# Mutations in a minibinder designed against the toxin RelE

The starting design was a 92-residue minibinder directed at RelE, an addiction module toxin from Bacillota.

Target sequence: MNKKQVLAELVKNLEECSERGYVFHPKFMYEFQVLLKNATGNEKEIFTLLVKQLNFLKELGTNVCKADSNEIIKNQDRDYYSLHLSGKNFNFRLLMAFDEKDTPKFLVAFYERAGKKKTDYTQYKKVLDSRFEEV

Starting design: QFDFDDDEFDKKYKKKFDKNQKKFKKLFKKYIKKHGKHPKLSKSQYFLLLFVVNLAIIIYSLLGDDFDDDDFDDFLVDIVDRIVNKYYEKNQ

In silico complex, binder last:
Amino acid sequence: MNKKQVLAELVKNLEECSERGYVFHPKFMYEFQVLLKNATGNEKEIFTLLVKQLNFLKELGTNVCKADSNEIIKNQDRDYYSLHLSGKNFNFRLLMAFDEKDTPKFLVAFYERAGKKKTDYTQYKKVLDSRFEEV
Amino acid sequence: QFDFDDDEFDKKYKKKFDKNQKKFKKLFKKYIKKHGKHPKLSKSQYFLLLFVVNLAIIIYSLLGDDFDDDDFDDFLVDIVDRIVNKYYEKNQ
């Protein structure tokens, strides 16, 4: 796939997110960009997995936790969801929730140790709650 | 234009953000030259556009040099146009 094709596919998927009203917290966007810059050599695979997860989210809604190795994060006021972008040399977690209208809000992005399949999300619950209310 | 909360902004990422803002200003100037008016975006559309443009810049820088800068700038202007036009349709 040449770079025009990769860019076009990314733009198509993000435009669809915009049409559906998806929200991306500004700090999530910076965190994801940092992850990508620190994953030199894996960027095309990471974008391919992102598109795959966005398609799962579109098709499955709240059942996205059942796709791939994705996880649900039970919390007092609402459930959070961890979408996995995992490969041989990177292991990202994209944390999000659904609002009252079942519209996704992307809130936190971070790196997990390569190869780890289950993450302890306890440390993220407060920041998830805070960022959810900011947007 | 948009600024992040400085209390949570790492100096390293602020420097990269400022670079992308300069590219973003150039993009809007090219859009205005092509369309004769400033793009109209909601706050949420502006954040999405920043995200898309920054990811596109990363992809462009990593996929080699067989893609000239004018083609990439025109591609970015087309992205802005699509986002602006869809926003108008939704908010009528």

The binder's second helix laid Phe51, Leu55 and Ile59 against a hydrophobic target surface that included Leu7, Leu14, Met29 and Phe32. Its third helix formed salt bridges with target Glu15 and Glu19, while its opening loop and first helix covered target Pro26 and Tyr30.

All structures and binding outcomes were computed, and none was tested experimentally. Each round mutated the working design, meaning the best binder up to that point.

## Round 1: tyrosine 13 to leucine, alanine 56 to phenylalanine, glycine 64 to leucine, isoleucine 79 to threonine

Binder Tyr13 and Ala56 grazed target Tyr30 and Leu7, respectively. The Gly64 backbone hydrogen-bonded to target Lys3, and Ile79 packed against target Val11. With these mutations, predicted affinity fell, and they were discarded. No reliable pose emerged; crowding at position 56 or loss of the flexible loop glycine may have contributed.

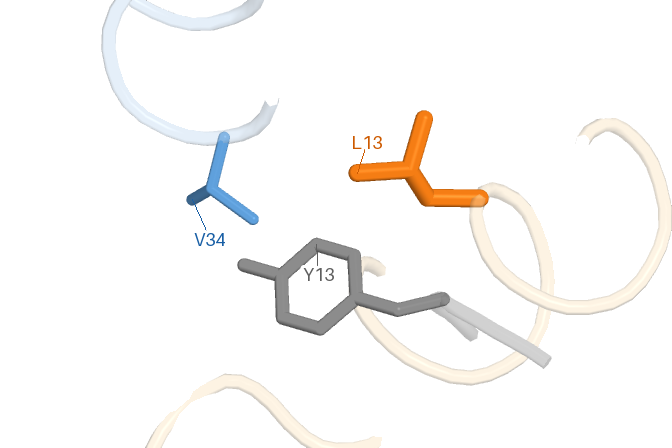
Tyrosine 13 to leucine near target Val34, with the old side chain gray, the new one orange and the target blue. Throughout, dashed lines are the polar contacts of just the one model drawn; a bond that most other predictions lack is treated as absent in the text.

## Round 2: lysine 16 to methionine, leucine 50 to serine, leucine 62 to tryptophan, lysine 86 to arginine

Binder Lys16 and Leu50 had no persistent target contacts. Leu62 lay against target Glu43, and Lys86 paired with target Glu15 and Glu19. Predicted affinity increased, and this variant became the working design.

Trp62 spread across target Lys3, Val6, Glu43 and Lys44, its backbone hydrogen-bonding to Lys3. Met16 reached target Tyr30, Arg86 kept the salt bridges, and Ser50 made no steady contact. The broad indole ring plausibly buried more surface, although no mutation was tested alone.

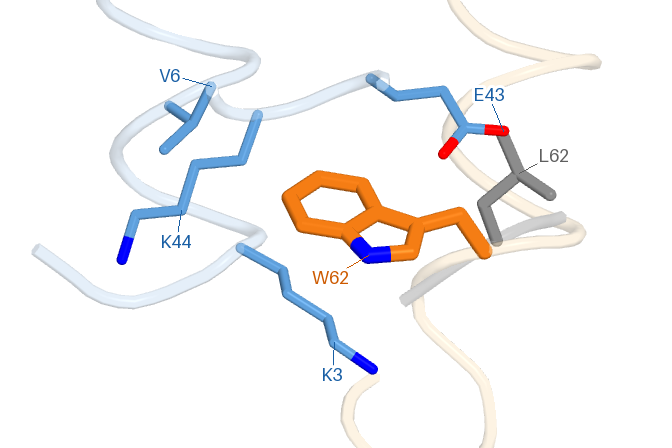
Leucine 62 to tryptophan, with target Lys3, Val6, Glu43 and Lys44.

## Round 3: asparagine 54 to arginine, isoleucine 59 to methionine, phenylalanine 67 to tryptophan, arginine 82 to phenylalanine

Binder Asn54 touched target Gln33, Ile59 touched target Leu7 and Phe47, and Phe67 touched target Lys4. Arg82 formed a salt bridge with target Glu15. The mutations appeared to impair predicted binding and were dropped. The complex could not be modelled confidently, perhaps because longer side chains crowded the interface or the salt bridge was removed.

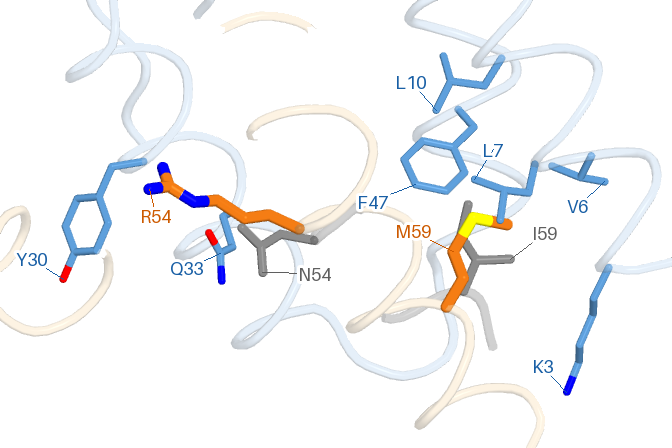
Isoleucine 59 to methionine and asparagine 54 to arginine, near target Leu7, Gln33 and Phe47.

## Round 4: lysine 12 to phenylalanine

Binder Lys12, in the first helix, rested on target Tyr30. When phenylalanine took its place, predicted affinity fell, so lysine stayed. No dependable pose was found, suggesting that a rigid ring could not replace a flexible, charged chain here.

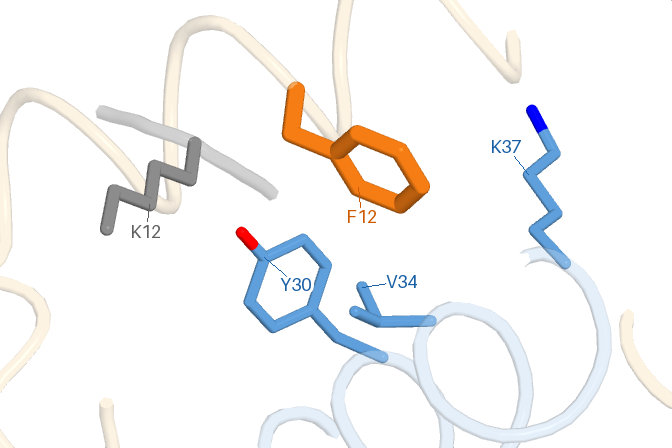
Lysine 12 to phenylalanine, with target Tyr30, Val34 and Lys37.

## Round 5: phenylalanine 72 to tryptophan, arginine 86 to glutamine

Binder Phe72 had no lasting target contact, while Arg86 paired with target Glu15 and Glu19. The variant roughly matched the working design in predicted affinity and was not adopted. Trp72 reached target Leu7, and Gln86 hydrogen-bonded to target Ser18 and the Glu15 backbone. The charge at position 86 seemed replaceable.

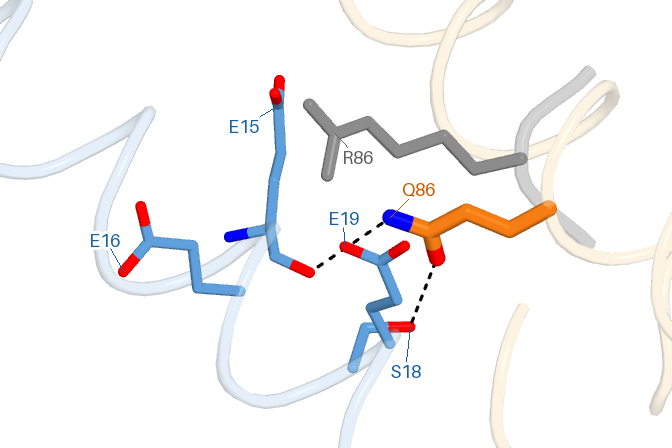
Arginine 86 to glutamine, with target Glu15, Ser18 and Glu19.

## Round 6: leucine 55 to phenylalanine

Binder Leu55, midway along the second helix, sat against target Phe32 and Leu36. The mutation appeared to weaken predicted binding and was rejected. No trustworthy pose remained, possibly because this central site lacked room for a ring.

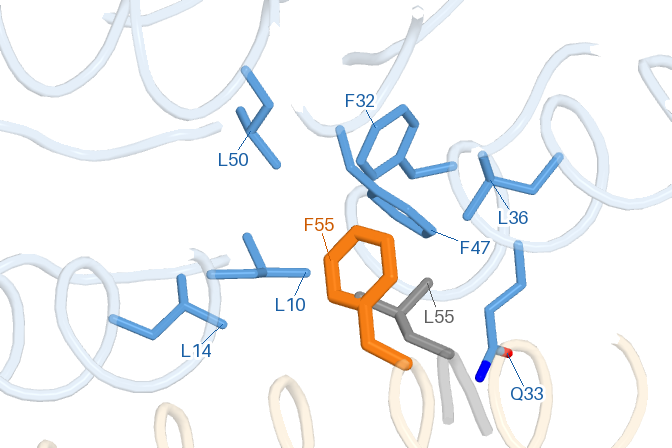
Leucine 55 to phenylalanine, among target Leu10, Phe32, Leu36 and Phe47.

## Round 7: phenylalanine 2 to glutamate, leucine 63 to proline

Binder Phe2 had no stable partner, and Leu63 packed against target Lys3. With both mutations, predicted affinity held, and the working design stood. Glu2 brushed target Gln123, and Pro63 only grazed Lys3. Proline was probably tolerated because it fell at the helix's end.

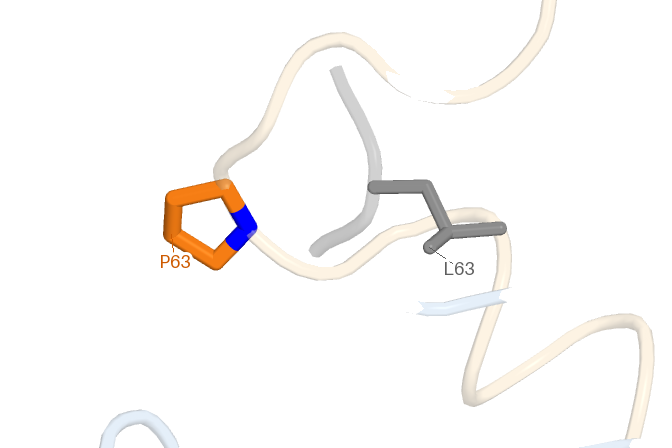
Leucine 63 to proline, with the old binder laid onto the new pose and no target residue near enough to draw.

## Round 8: phenylalanine 75 to tyrosine

Binder Phe75, in the third helix, covered target Leu7. Predicted affinity about equalled that of the working design, which was retained. Tyr75 made the same contact, so the hydroxyl apparently added little.

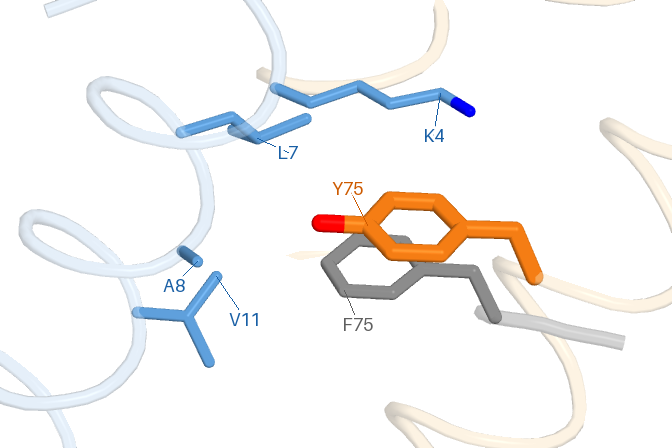
Phenylalanine 75 to tyrosine, with target Lys4, Leu7, Ala8 and Val11.

## Round 9: phenylalanine 47 to aspartate, phenylalanine 51 to leucine

Binder Phe47 touched target Pro26 and Met29, and Phe51 touched target Leu14, Met29 and Phe32. The pair appeared to leave predicted binding essentially unchanged and was not kept. Asp47 lost contact, while Leu51 packed against target Leu14, Phe24 and Met29. New salt bridges from binder Asp5 to target Lys27 and Arg131 may have compensated.

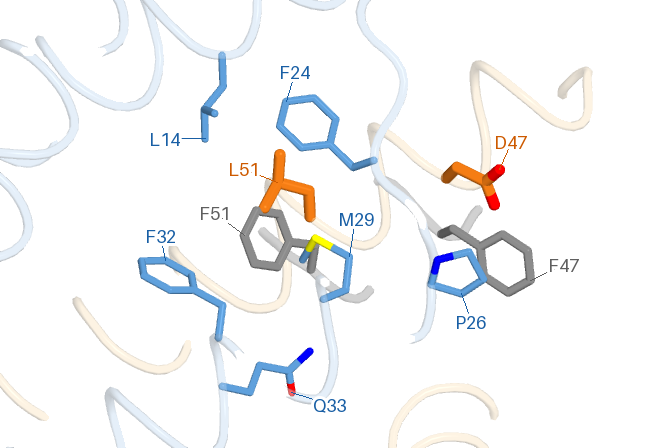
Phenylalanine 51 to leucine and phenylalanine 47 to aspartate, near target Leu14, Pro26, Met29 and Phe32.

## Round 10: arginine 86 to valine

Binder Arg86 bridged target Glu15 and Glu19. When valine was introduced, predicted affinity held, and arginine stayed. Val86 merely packed against Glu19, suggesting that these salt bridges contributed little, perhaps because water competed for the charges.

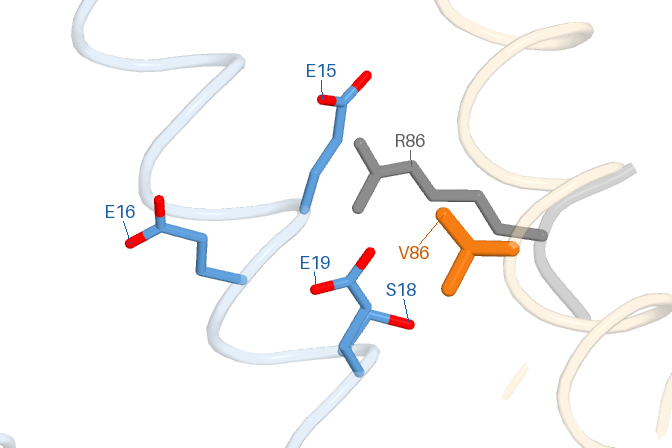
Arginine 86 to valine, with target Glu15, Ser18 and Glu19.

## Round 11: lysine 19 to leucine, phenylalanine 72 to methionine, arginine 82 to lysine, arginine 86 to alanine

Binder Lys19 lay near the like charge of target Lys37, and Phe72 lacked a steady contact. Both arginines paired with target Glu15, and Arg86 also with Glu19. Predicted affinity decreased, and the variant was discarded. Without a credible pose, the cause remained unclear.

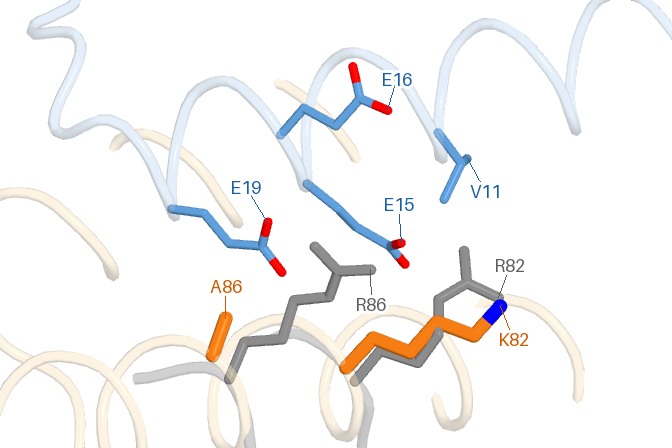
Arginine 86 to alanine and arginine 82 to lysine, near target Glu15 and Glu19.

## Round 12: tyrosine 13 to glutamate, isoleucine 59 to valine

Binder Tyr13 skimmed target Pro26 and Tyr30, while Ile59 packed against target Leu7 and Phe47. These mutations appeared to improve predicted binding and were carried forward.

Glu13 lay against target Val34, and Val59 kept the contact with target Phe47. Binder Met16 moved from target Tyr30 to Lys37, and Phe17 settled onto target Tyr30 and Gln33. Trimming bulk may have reseated the first helix, though the two effects were not separated.

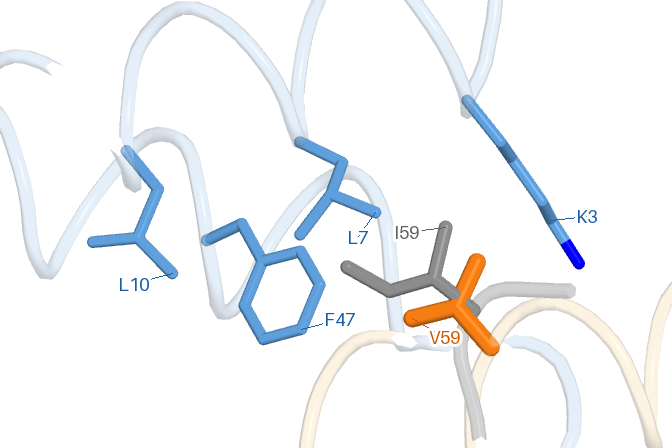
Isoleucine 59 to valine, with target Lys3, Leu7, Leu10 and Phe47.

## Round 13: phenylalanine 2 to asparagine, glutamate 8 to asparagine, tryptophan 62 to serine, isoleucine 83 to valine

Binder Phe2 now covered target His25, Pro26 and Glu134, and Glu8 paired with target Lys27 and Arg131. Trp62 touched target Glu43, and Ile83 touched target Glu15. With these mutations, predicted affinity fell, and none was kept. Val83 preserved its contact, but Asn8 lost the salt bridges, and Asn2 and Ser62 only brushed the target. Lost aromatic packing and charge pairing could both have mattered.

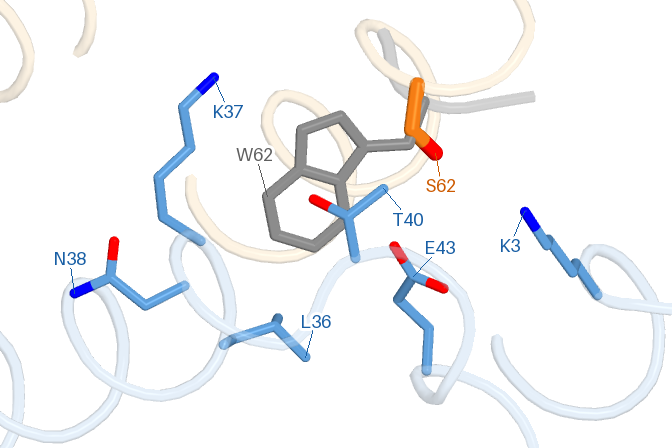
Tryptophan 62 to serine, near target Lys3, Thr40 and Glu43.

## Round 14: isoleucine 58 to alanine

Binder Ile58, in the second helix, packed against target Gln33 and Leu36. Predicted affinity decreased relative to the working design, so isoleucine stayed. Ala58 scarcely reached Leu36, probably leaving a gap that the branched chain had filled.

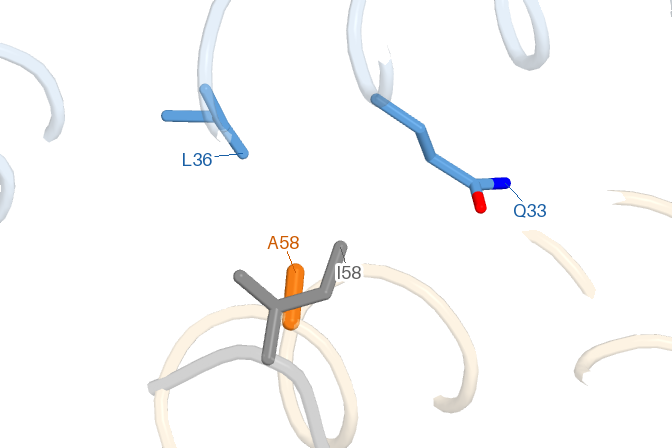
Isoleucine 58 to alanine, with target Gln33 and Leu36.

## Round 15: phenylalanine 2 to arginine, aspartate 6 to glutamate, asparagine 54 to glutamate, arginine 82 to leucine

Binder Phe2 lay on target His25, Pro26 and Glu134, and Asp6 had no steady partner. Asn54 touched target Gln33, and Arg82 paired with target Glu15. The mutations appeared to impair predicted binding severely and were rejected.

The pose shifted. Glu6 paired with target Lys27 and Arg131, and Glu54 stayed on Gln33, but Arg2 and Leu82 disengaged. Binder Glu13 and Phe17 also lost their packing, so the damage probably extended beyond the mutated sites.

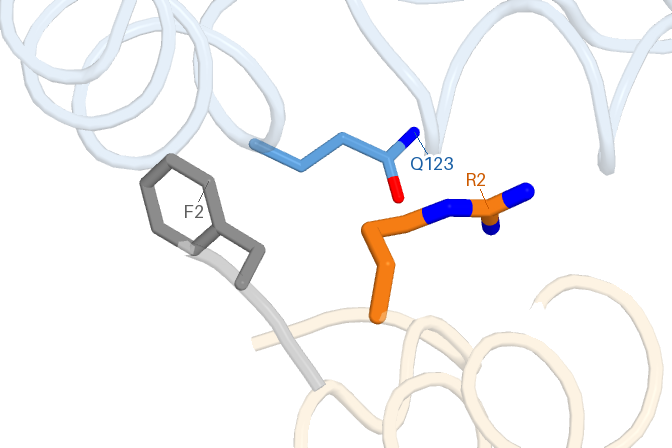
Phenylalanine 2 to arginine near target Gln123, with the old binder laid onto the new pose.

## Round 16: phenylalanine 47 to tyrosine, arginine 82 to tryptophan, isoleucine 83 to tyrosine, arginine 86 to lysine

Binder Phe47 touched target Pro26 and Met29. Arg82 and Ile83 met target Glu15, and Arg86 paired with target Glu19. When these mutations were introduced, predicted affinity fell, and they were dropped. Tyr47 retained only Met29, and Lys86 kept its salt bridge. Trp82 and Tyr83 packed against Glu15 without balancing its charge, a plausible cost.

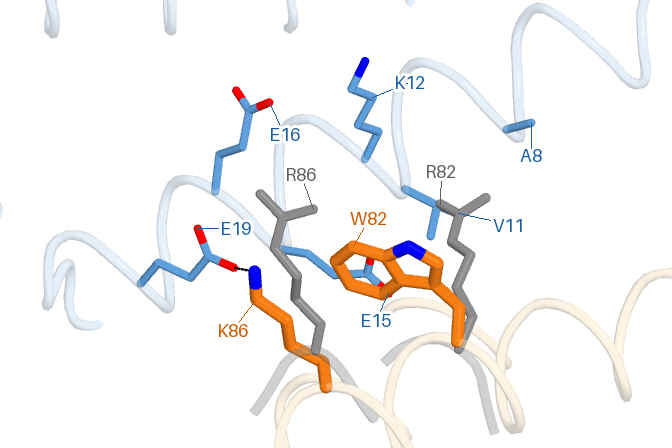
Arginine 82 to tryptophan and arginine 86 to lysine, near target Val11, Glu15 and Glu19.

## Round 17: phenylalanine 17 to leucine

Binder Phe17, in the first helix, rested on target Tyr30 and Gln33. Predicted affinity increased greatly, and the mutation was adopted. Leu17 kept those contacts and also reached target Val34. The smaller branched chain probably fitted this surface better than a flat ring.

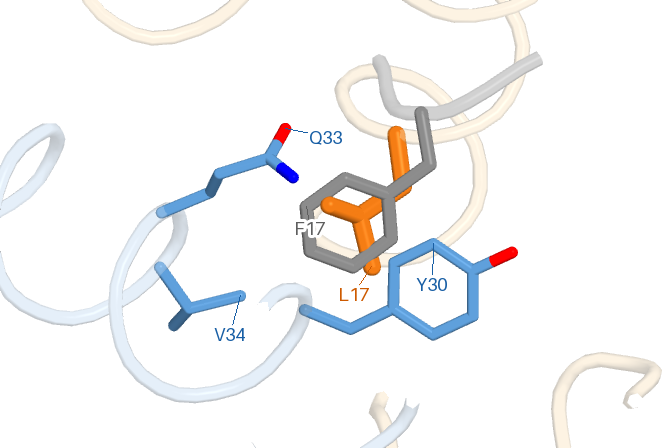
Phenylalanine 17 to leucine, with target Tyr30, Gln33 and Val34.

## The final design

The best design combined the mutations from rounds 2, 12 and 17. Its interface was modelled confidently, and its predicted binding far exceeded that of the start.

Final sequence: QFDFDDDEFDKKEKKMLDKNQKKFKKLFKKYIKKHGKHPKLSKSQYFLLSFVVNLAIIVYSWLGDDFDDDDFDDFLVDIVDRIVNRYYEKNQ

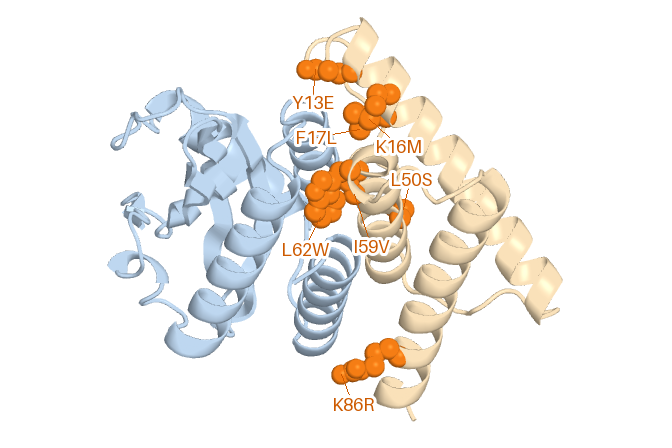
The final complex, with the target pale blue, the binder pale orange and side chains that differ from the start as orange spheres.

## What the predictions favored

The predictions favored closely fitted aliphatic side chains: binder Leu17 against target Tyr30, Gln33 and Val34, Leu55 against target Phe32 and Leu36, and Ile58 against target Gln33 and Leu36. Position 51 accepted phenylalanine or leucine. Glu13, Met16, Val59 and the broad ring of Trp62 also belonged to favored variants, although none was tested alone.

Among the binder's charges, Arg82 opposite target Glu15 seemed worth keeping, since every variant replacing it fared worse, albeit always alongside other mutations. Position 86 tolerated neutral residues. The clearest choices to avoid were phenylalanine at binder positions 12, 17 and 55, and alanine at 58.